User: The target is a DUF6894 domain-containing protein from an unclassified Mesorhizobium, possibly just one domain of it: MALYYFDVDDNGTFYPDDEGTECDTFDQVKEEATRALVEIIKDSLPYGDRHKLVIKVREDGGAIVLRASII
The starting design is a 91-residue minibinder: NNVDKNMSKEEKRKILKKKLEEQMKEVKEQVKNGEGRFDLPFPFPGDPNLIISITIEVEPKYVDPSLVSWIYRMVMLVLDVIIDWFIKKNQ

Predicted starting complex, target first:
């Protein structure tokens, strides 16, 4: 079990995750990233010509372990 | 009428799914080779000016075969949301 941080970049505006989410496996990390990305798309699409969305997942220690982006 | 052939939503989904399935052949090879960057462009059916580009980067130590099924599922979920948005936008 470790903390993973799901930072959001919404068209250049950065929203760092200061709380984190505990995950037992990387499969859980992948599913949490999926959920976050889908939620942000639903909130952002009404505004979006050429909208860039990025989910960046950091593990404890700051290393980036996953990034998913949509343009 | 788009409903007559299910051409609006279901045909768009089929086209994007087929494109994704083609790209998944390369994704599988990339995972086999330990590569962690996946660039997945989708020309959106019905709008020649709309390309949905999905990029996924995974730290090499986490690249394994389970990533293939996850990429497929995640991309299909994202594309389904975009299809629904596109249909509603054009009503």
């Amino acid at each position: 079990m470790a903390l993973y941080y799901f930072d959001v970049d919404d068209n250049g505006t950065f929203y760092p995750d200061d709380e984190g989410t505990e995950c037992d496996t990387f499969d859980q990390v992948k599913e949490e990233a999926t959920r976050a990305l889908v939620e942000i798309i639903k909130d952002s699409l009404p505004y979006g010509d050429r909208h860039k969305l990025v989910i960046k997942v950091r593990e404890d220690g700051g290393a980036i372990v996953l990034r998913a982006s949509i343009i | 009428n788009n409903v007559d052939k299910n051409m609006s939503k279901e045909e768009k989904r089929k086209i994007l799914k087929k494109k994704l399935e083609e790209q998944m052949k390369e994704v599988k090879e990339q995972v086999k080779n330990g590569e962690g960057r996946f660039d997945l462009p989708f020309p959106f059916p019905g709008d020649p000016n709309l390309i949905i580009s999905i990029t996924i980067e995974v730290e090499p130590k986490y690249v394994d075969p389970s990533l293939v099924s996850w990429i497929y599922r995640m991309v299909m979920l994202v594309l389904d949301v975009i299809i629904d948005w596109f249909i509603k936008k054009n009503q």
Where do the two meet?

Model: The binder's second strand pairs through backbone hydrogen bonds with the target strand running from V65 to I71. Beside it, the binder's second helix lies along a helical stretch of the target that includes K30, T34, L37, I41 and L45. All structures and binding effects discussed here are computed, and none is measured.

User: What does S53T, in the binder's second strand, do?

Model: Predicted binding is about the same. Both residues make a backbone hydrogen bond with the target's I71, which needs no particular side chain. Elsewhere, the binder's W85 loses its hydrogen bond to the backbone of the target's L45. The starting sequence remains the working design.

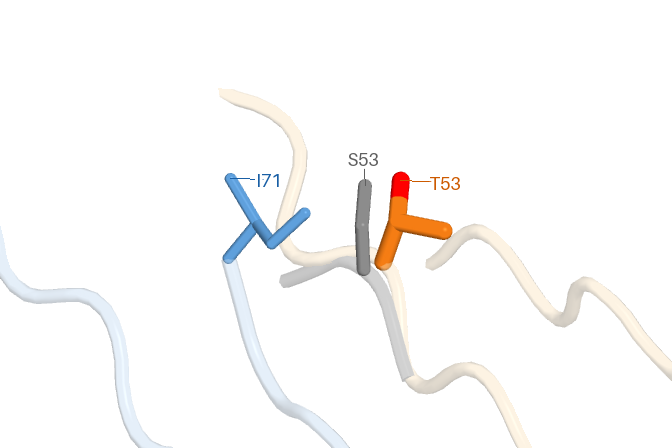
S53T beside the target's I71, with the old side chain gray, the new one orange and target residues blue. The close-ups each come from a single predicted structure, whose polar contacts are dashed; only those that persist from model to model count as bonds in the text.

User: What about W85Y, near the end of the second helix?

Model: It comes out level in the prediction and is not kept. Like tryptophan, tyrosine rests against the target's L45 and hydrogen-bonds to its backbone, and it also reaches P46. One aromatic hydrogen-bond donor seems able to replace the other.

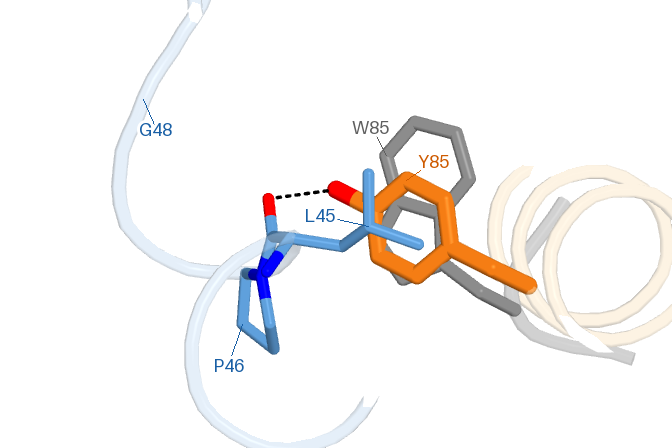
W85Y with the target's L45, P46 and G48.

User: Suppose a step combines E57P in the strand with S66T in the helix.

Model: The pair is predicted to bind more weakly and is dropped. Threonine preserves serine's hydrogen bond to the target's K30. Proline retains contact and a backbone hydrogen bond with the target's R67, but loses glutamate's salt bridge to it. That loss, or proline's awkward fit in a strand, is a plausible cause, though neither substitution is tested alone.

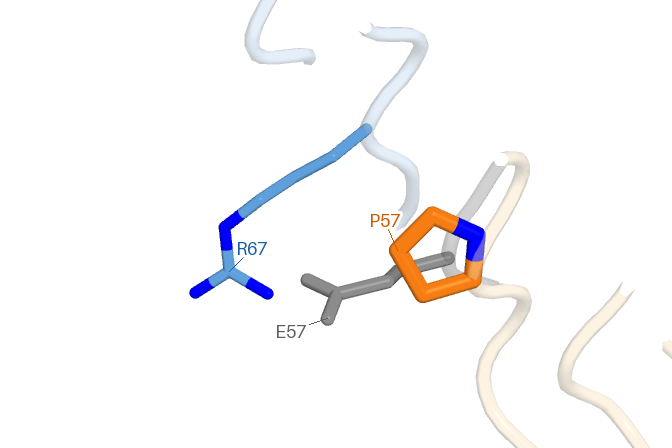
E57P beside the target's R67.

User: Back at position 85, how does W85L fare?

Model: Computed binding hardly moves, so tryptophan stays. Leucine gives up the hydrogen bond to the target's L45 backbone but touches the side chains of both I41 and L45. Nonpolar contact appears to be enough here.

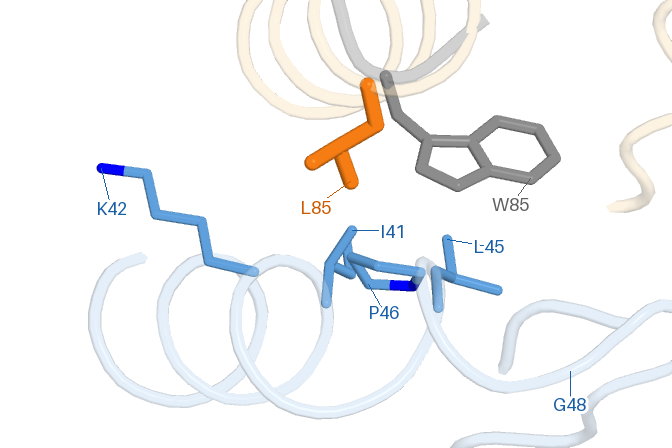
W85L among the target's I41, K42, L45, P46 and G48.

User: And I54L, in the second strand?

Model: It performs about equally in silico and is set aside. Isoleucine only grazes the target's S69 and I70, while leucine settles against I70. The two are the same size, and the rearrangement may simply be too modest to matter.

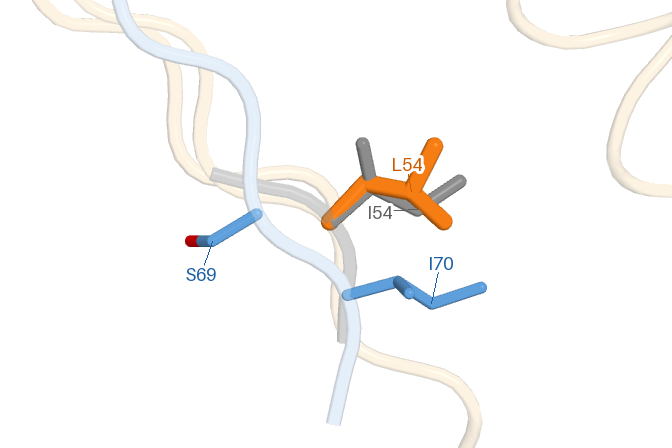
I54L near the target's S69 and I70.

User: What happens with W70Q and I82M together, both in the second helix?

Model: Computed binding goes down sharply, and the pair is rejected. In the working design, W70 lies against the target's K30 and L66 and hydrogen-bonds to T34 and the K30 backbone, while I82 just brushes the target's I41 and L45. The variant has no reliably predicted placement, so its contacts cannot be read. Losing the large, well-connected tryptophan is the likelier cause, but that is an inference.

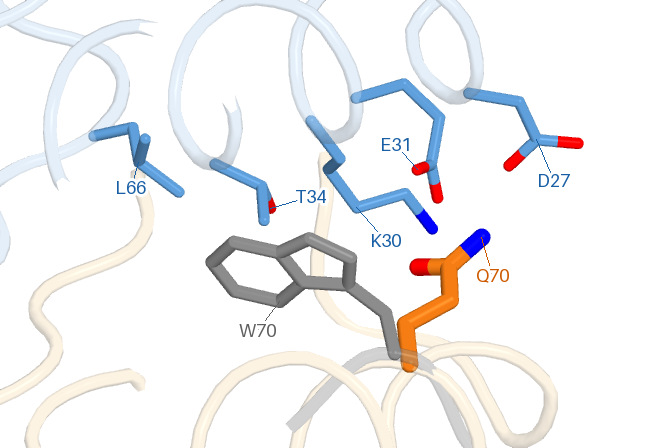
W70Q, laid onto the earlier design's pose, with the target's D27, K30, E31, T34 and L66.

User: How about K61P with Y62E, in the loop between strand and helix?

Model: This variant underperforms in silico and is not adopted. Proline loses lysine's salt bridge to the target's E59. Tyrosine touches the target's F26 and V65 and hydrogen-bonds to its E59; glutamate keeps only F26 and adds a salt bridge to K30. The binder's own E59 also loses side-chain contact with the target's V65. The new charge pair apparently cannot make up for thinner packing, lost polar contacts or a stiffer loop.

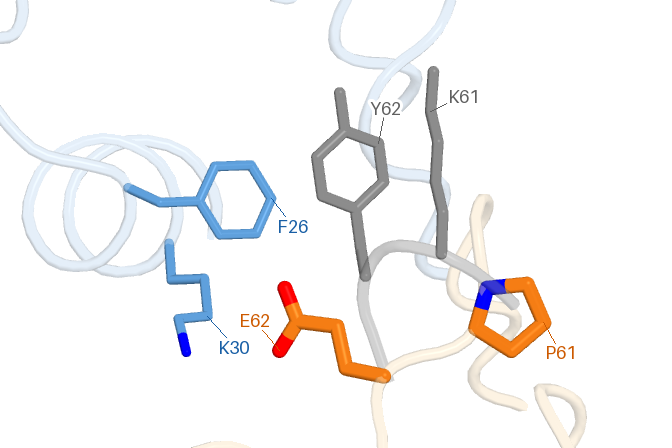
Y62E and K61P, with the old binder laid onto the new pose, near the target's F26 and K30.

User: What does T55I do in the strand?

Model: It is predicted to bind more tightly and becomes the working design. The backbone hydrogen bond with the target's S69 is the same before and after, so the contacts do not explain the gain. Isoleucine may help by keeping threonine's strand-friendly branching while offering a more nonpolar surface.

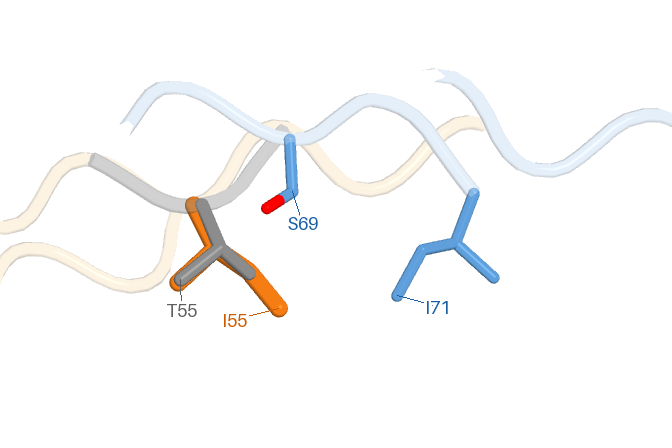
T55I beside the target's S69 and I71.

User: From there, what about L67F and I82V in the helix?

Model: Expected affinity is essentially unchanged, and neither is kept. Leucine only skims the target's K30, whereas phenylalanine lies against K30 and L66. Valine stays marginal to the target's L45 and I70 and loses isoleucine's faint contact with I41. The binder's I52 also takes over from V78 against the target's I70. Gains and losses may cancel, or all be small.

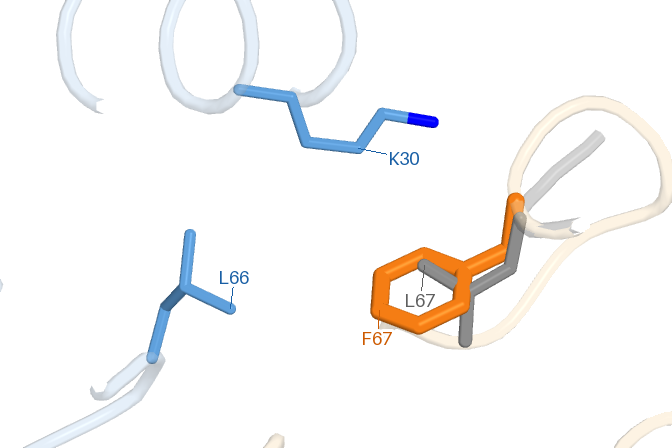
L67F with the target's K30 and L66.

User: And I82F by itself?

Model: It is expected to enhance affinity, and joins T55I in the working design. Isoleucine scarcely reaches the target's I41, L45 and I70, but phenylalanine makes solid contact with all three. The larger ring probably fills a nonpolar gap between the target's helix and strand.

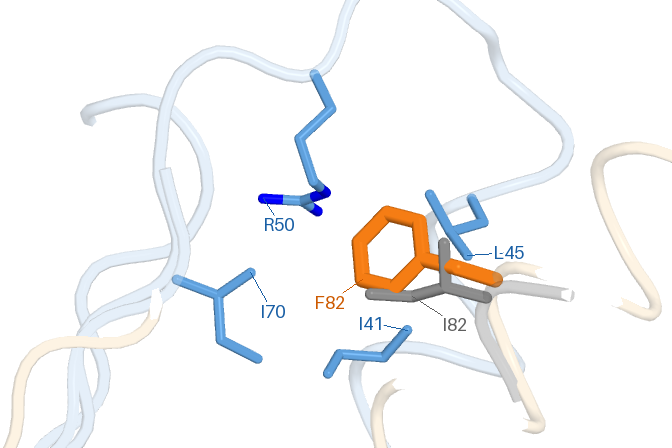
I82F among the target's I41, L45, R50 and I70.

User: What about N49D, in a binder loop?

Model: The prediction is a tie, so asparagine stays. Neither residue holds a lasting contact with the target, which leaves the added charge without an obvious partner.

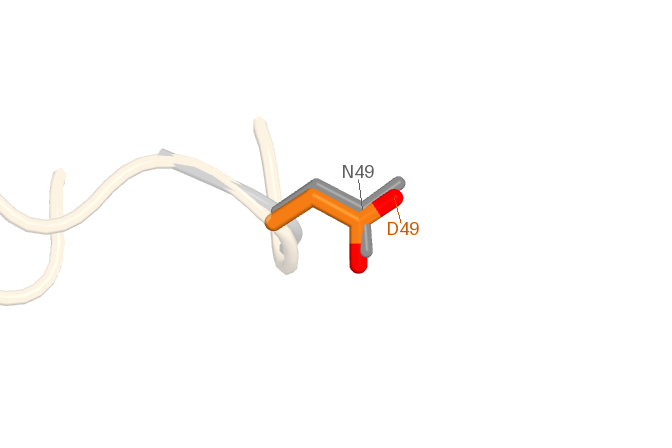
N49D, with no target residue close enough to be drawn.

User: How does L77M in the second helix turn out?

Model: Computed binding holds steady, and the substitution is left out. Methionine's longer, flexible side chain rests on the target's T34 and V38, which leucine only brushes. More contact evidently does not always register in the prediction.

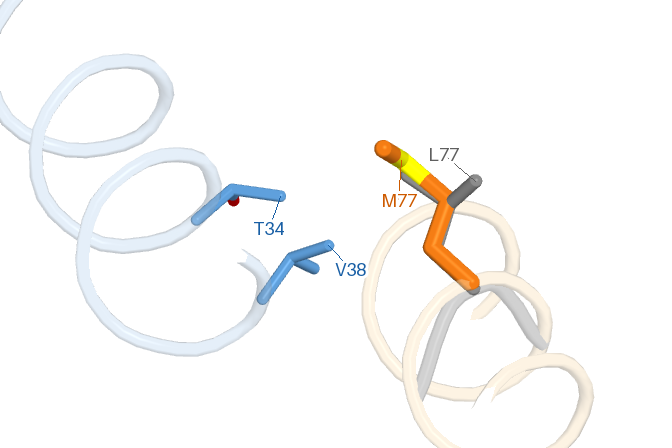
L77M next to the target's T34 and V38.

User: And K61N in the loop?

Model: It is predicted to bind about as well and is not taken up. In this working design, lysine makes only glancing contact with the target's E59, and asparagine has no persistent target contact. There seems to be little to lose.

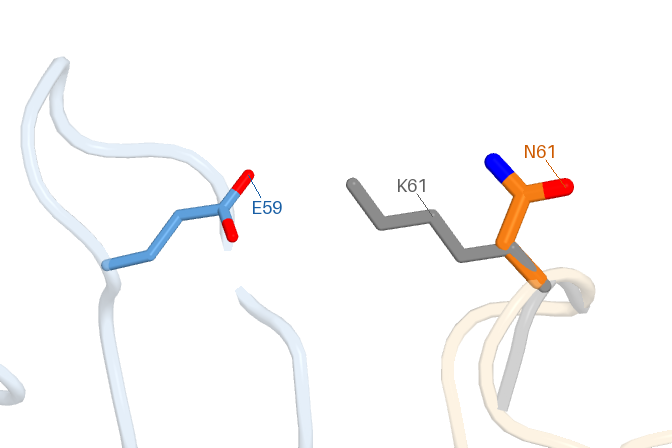
K61N near the target's E59.

User: What if S53T returns, together with E59A in the binder's loop?

Model: The pair comes out ahead in the prediction, and both enter the working design. Position 53 keeps its backbone hydrogen bond with the target's I71. Alanine, like glutamate, touches the target's V65 and bonds to its backbone, so the contacts offer no explanation. Removing a charge beside a nonpolar valine could help. S53T made no clear difference earlier, which hints at E59A, but the background has changed and E59A is never tested alone.

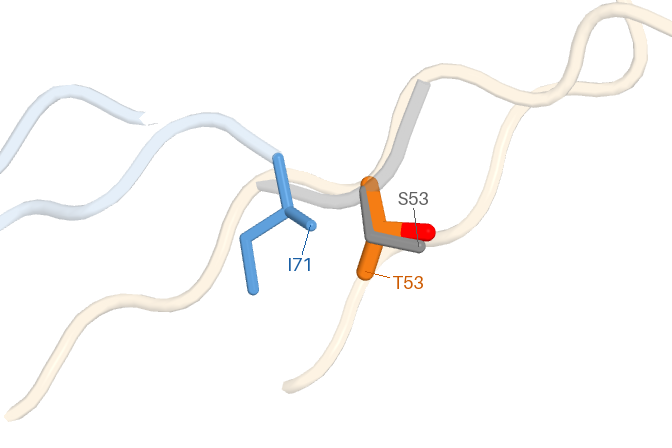
S53T beside the target's I71.

User: What does V81L do in the helix?

Model: It comes out even in the prediction, so valine remains. Leucine adds the target's V38 to the existing contacts with I41 and K42. Meanwhile the binder's V78 gains contact with the target's I41 and F82 loses it, suggesting that the packing is mostly redistributed.

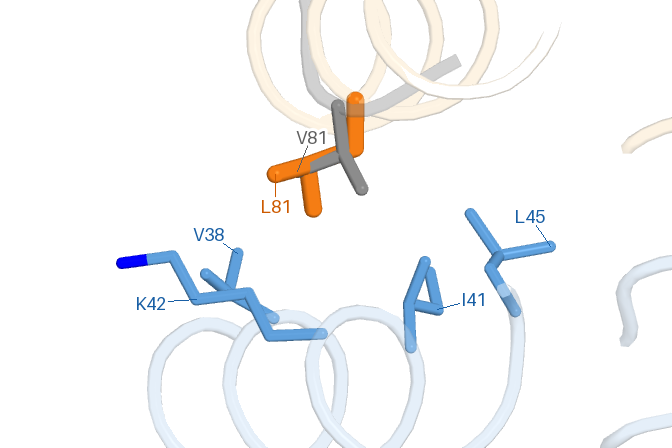
V81L with the target's V38, I41, K42 and L45.

User: How about T53R in the strand with K61A in the loop?

Model: Predicted affinity stays much the same, and the working design stands. Arginine maintains the backbone hydrogen bond with the target's I71. Alanine removes the salt bridge that K61 makes to the target's E59 in this design, while the binder's Y62 picks up a hydrogen bond to that glutamate. Together with K61N, this suggests the lysine is dispensable.

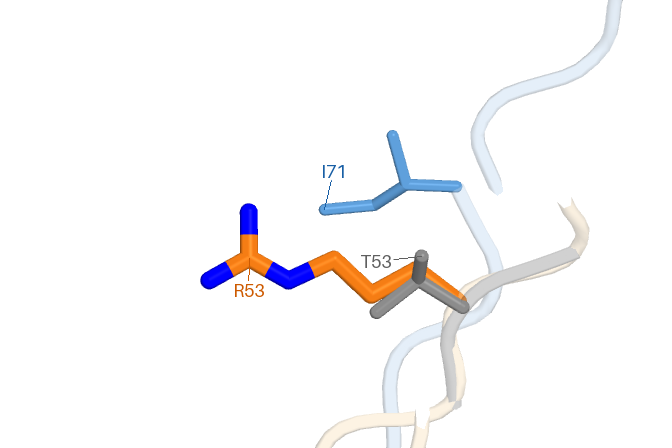
T53R beside the target's I71.

User: What about E57L in the strand with F82R in the helix?

Model: The combination is expected to reduce affinity greatly and is discarded. It removes the glutamate that forms a salt bridge with the target's R67, and replaces the ring nestled among the target's I41, L45 and I70 with a charged group. No trustworthy arrangement of the complex emerges, so new contacts are unknown. Either substitution could be costly, and their effects cannot be separated.

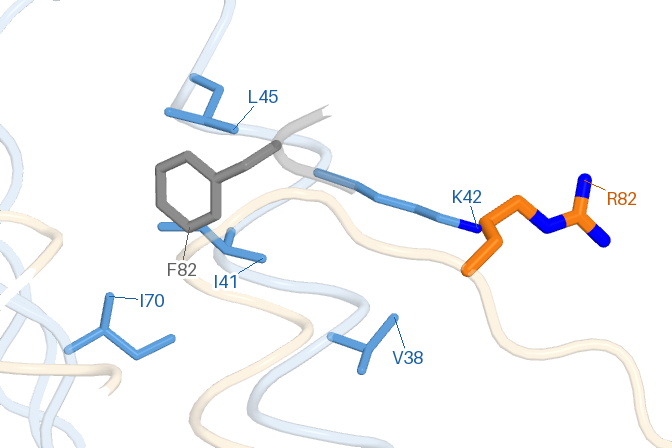
F82R, laid onto the earlier design's pose, among the target's V38, I41, K42, L45 and I70.

User: And W70Q with V78W, both in the helix?

Model: This pair comes out far behind in the prediction and is not kept. Glutamine touches the target's K30 and hydrogen-bonds to it and D27, but loses tryptophan's contacts with T34 and L66. At position 78, valine touches the target's L37 and I70, while tryptophan meets T34, L37 and A68.

The neighbors shift too. The binder's M74 moves from the target's T34 to K30, L77 gains T34, S66 loses its bond to K30, and V81 loses K42. The bulky ring may displace the helix while glutamine anchors it less well. Both variants carrying W70Q fare very poorly in silico, though each has a second substitution.

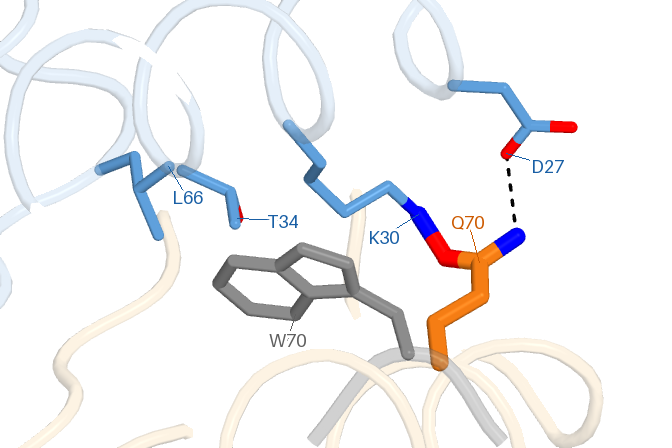
W70Q with the target's D27, K30, T34 and L66.

User: Which design is best overall?

Model: The one carrying S53T, T55I, E59A and I82F. It is predicted to bind far more tightly than the start, and its interface is modelled with confidence.
Its sequence is: NNVDKNMSKEEKRKILKKKLEEQMKEVKEQVKNGEGRFDLPFPFPGDPNLIITIIIEVAPKYVDPSLVSWIYRMVMLVLDVFIDWFIKKNQ

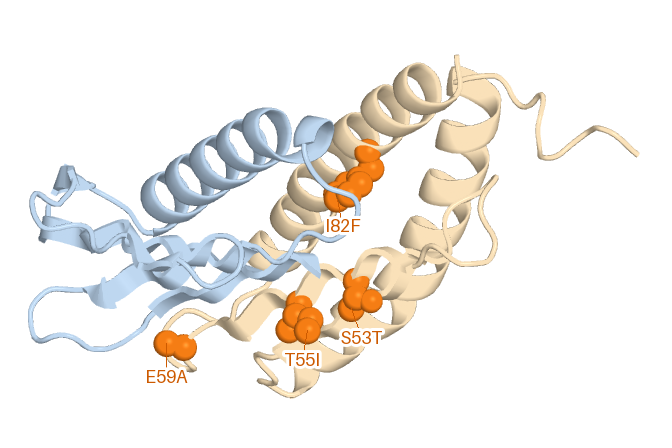
The whole final complex, with the target pale blue, the binder pale orange and side chains that differ from the start as orange spheres.

User: So what does this target want from a binder?

Model: The predictions favor a paired strand alongside a largely nonpolar helix face. Binder positions 53, 55, 57 and 59 make backbone bonds to the target's I71, S69, R67 and V65. Position 53 tolerates varied side chains, 55 prefers isoleucine to threonine, and the best design has glutamate at 57, facing the target's R67, and alanine at 59. The binder's V58 and Y62 cover the target's F26, while K61 appears optional.

On the helix, the predictions favor phenylalanine at 82, against the target's I41, L45 and I70. They also support keeping W70 by the target's K30, T34 and L66, and a compact nonpolar residue at 78. Leucine or methionine serves at 77, valine or leucine at 81, and tryptophan, tyrosine or leucine at 85.

The changes to avoid are known only from paired substitutions: trading away W70, E57 or Y62, crowding position 78, putting a charge at 82, and placing proline at 57 or 61.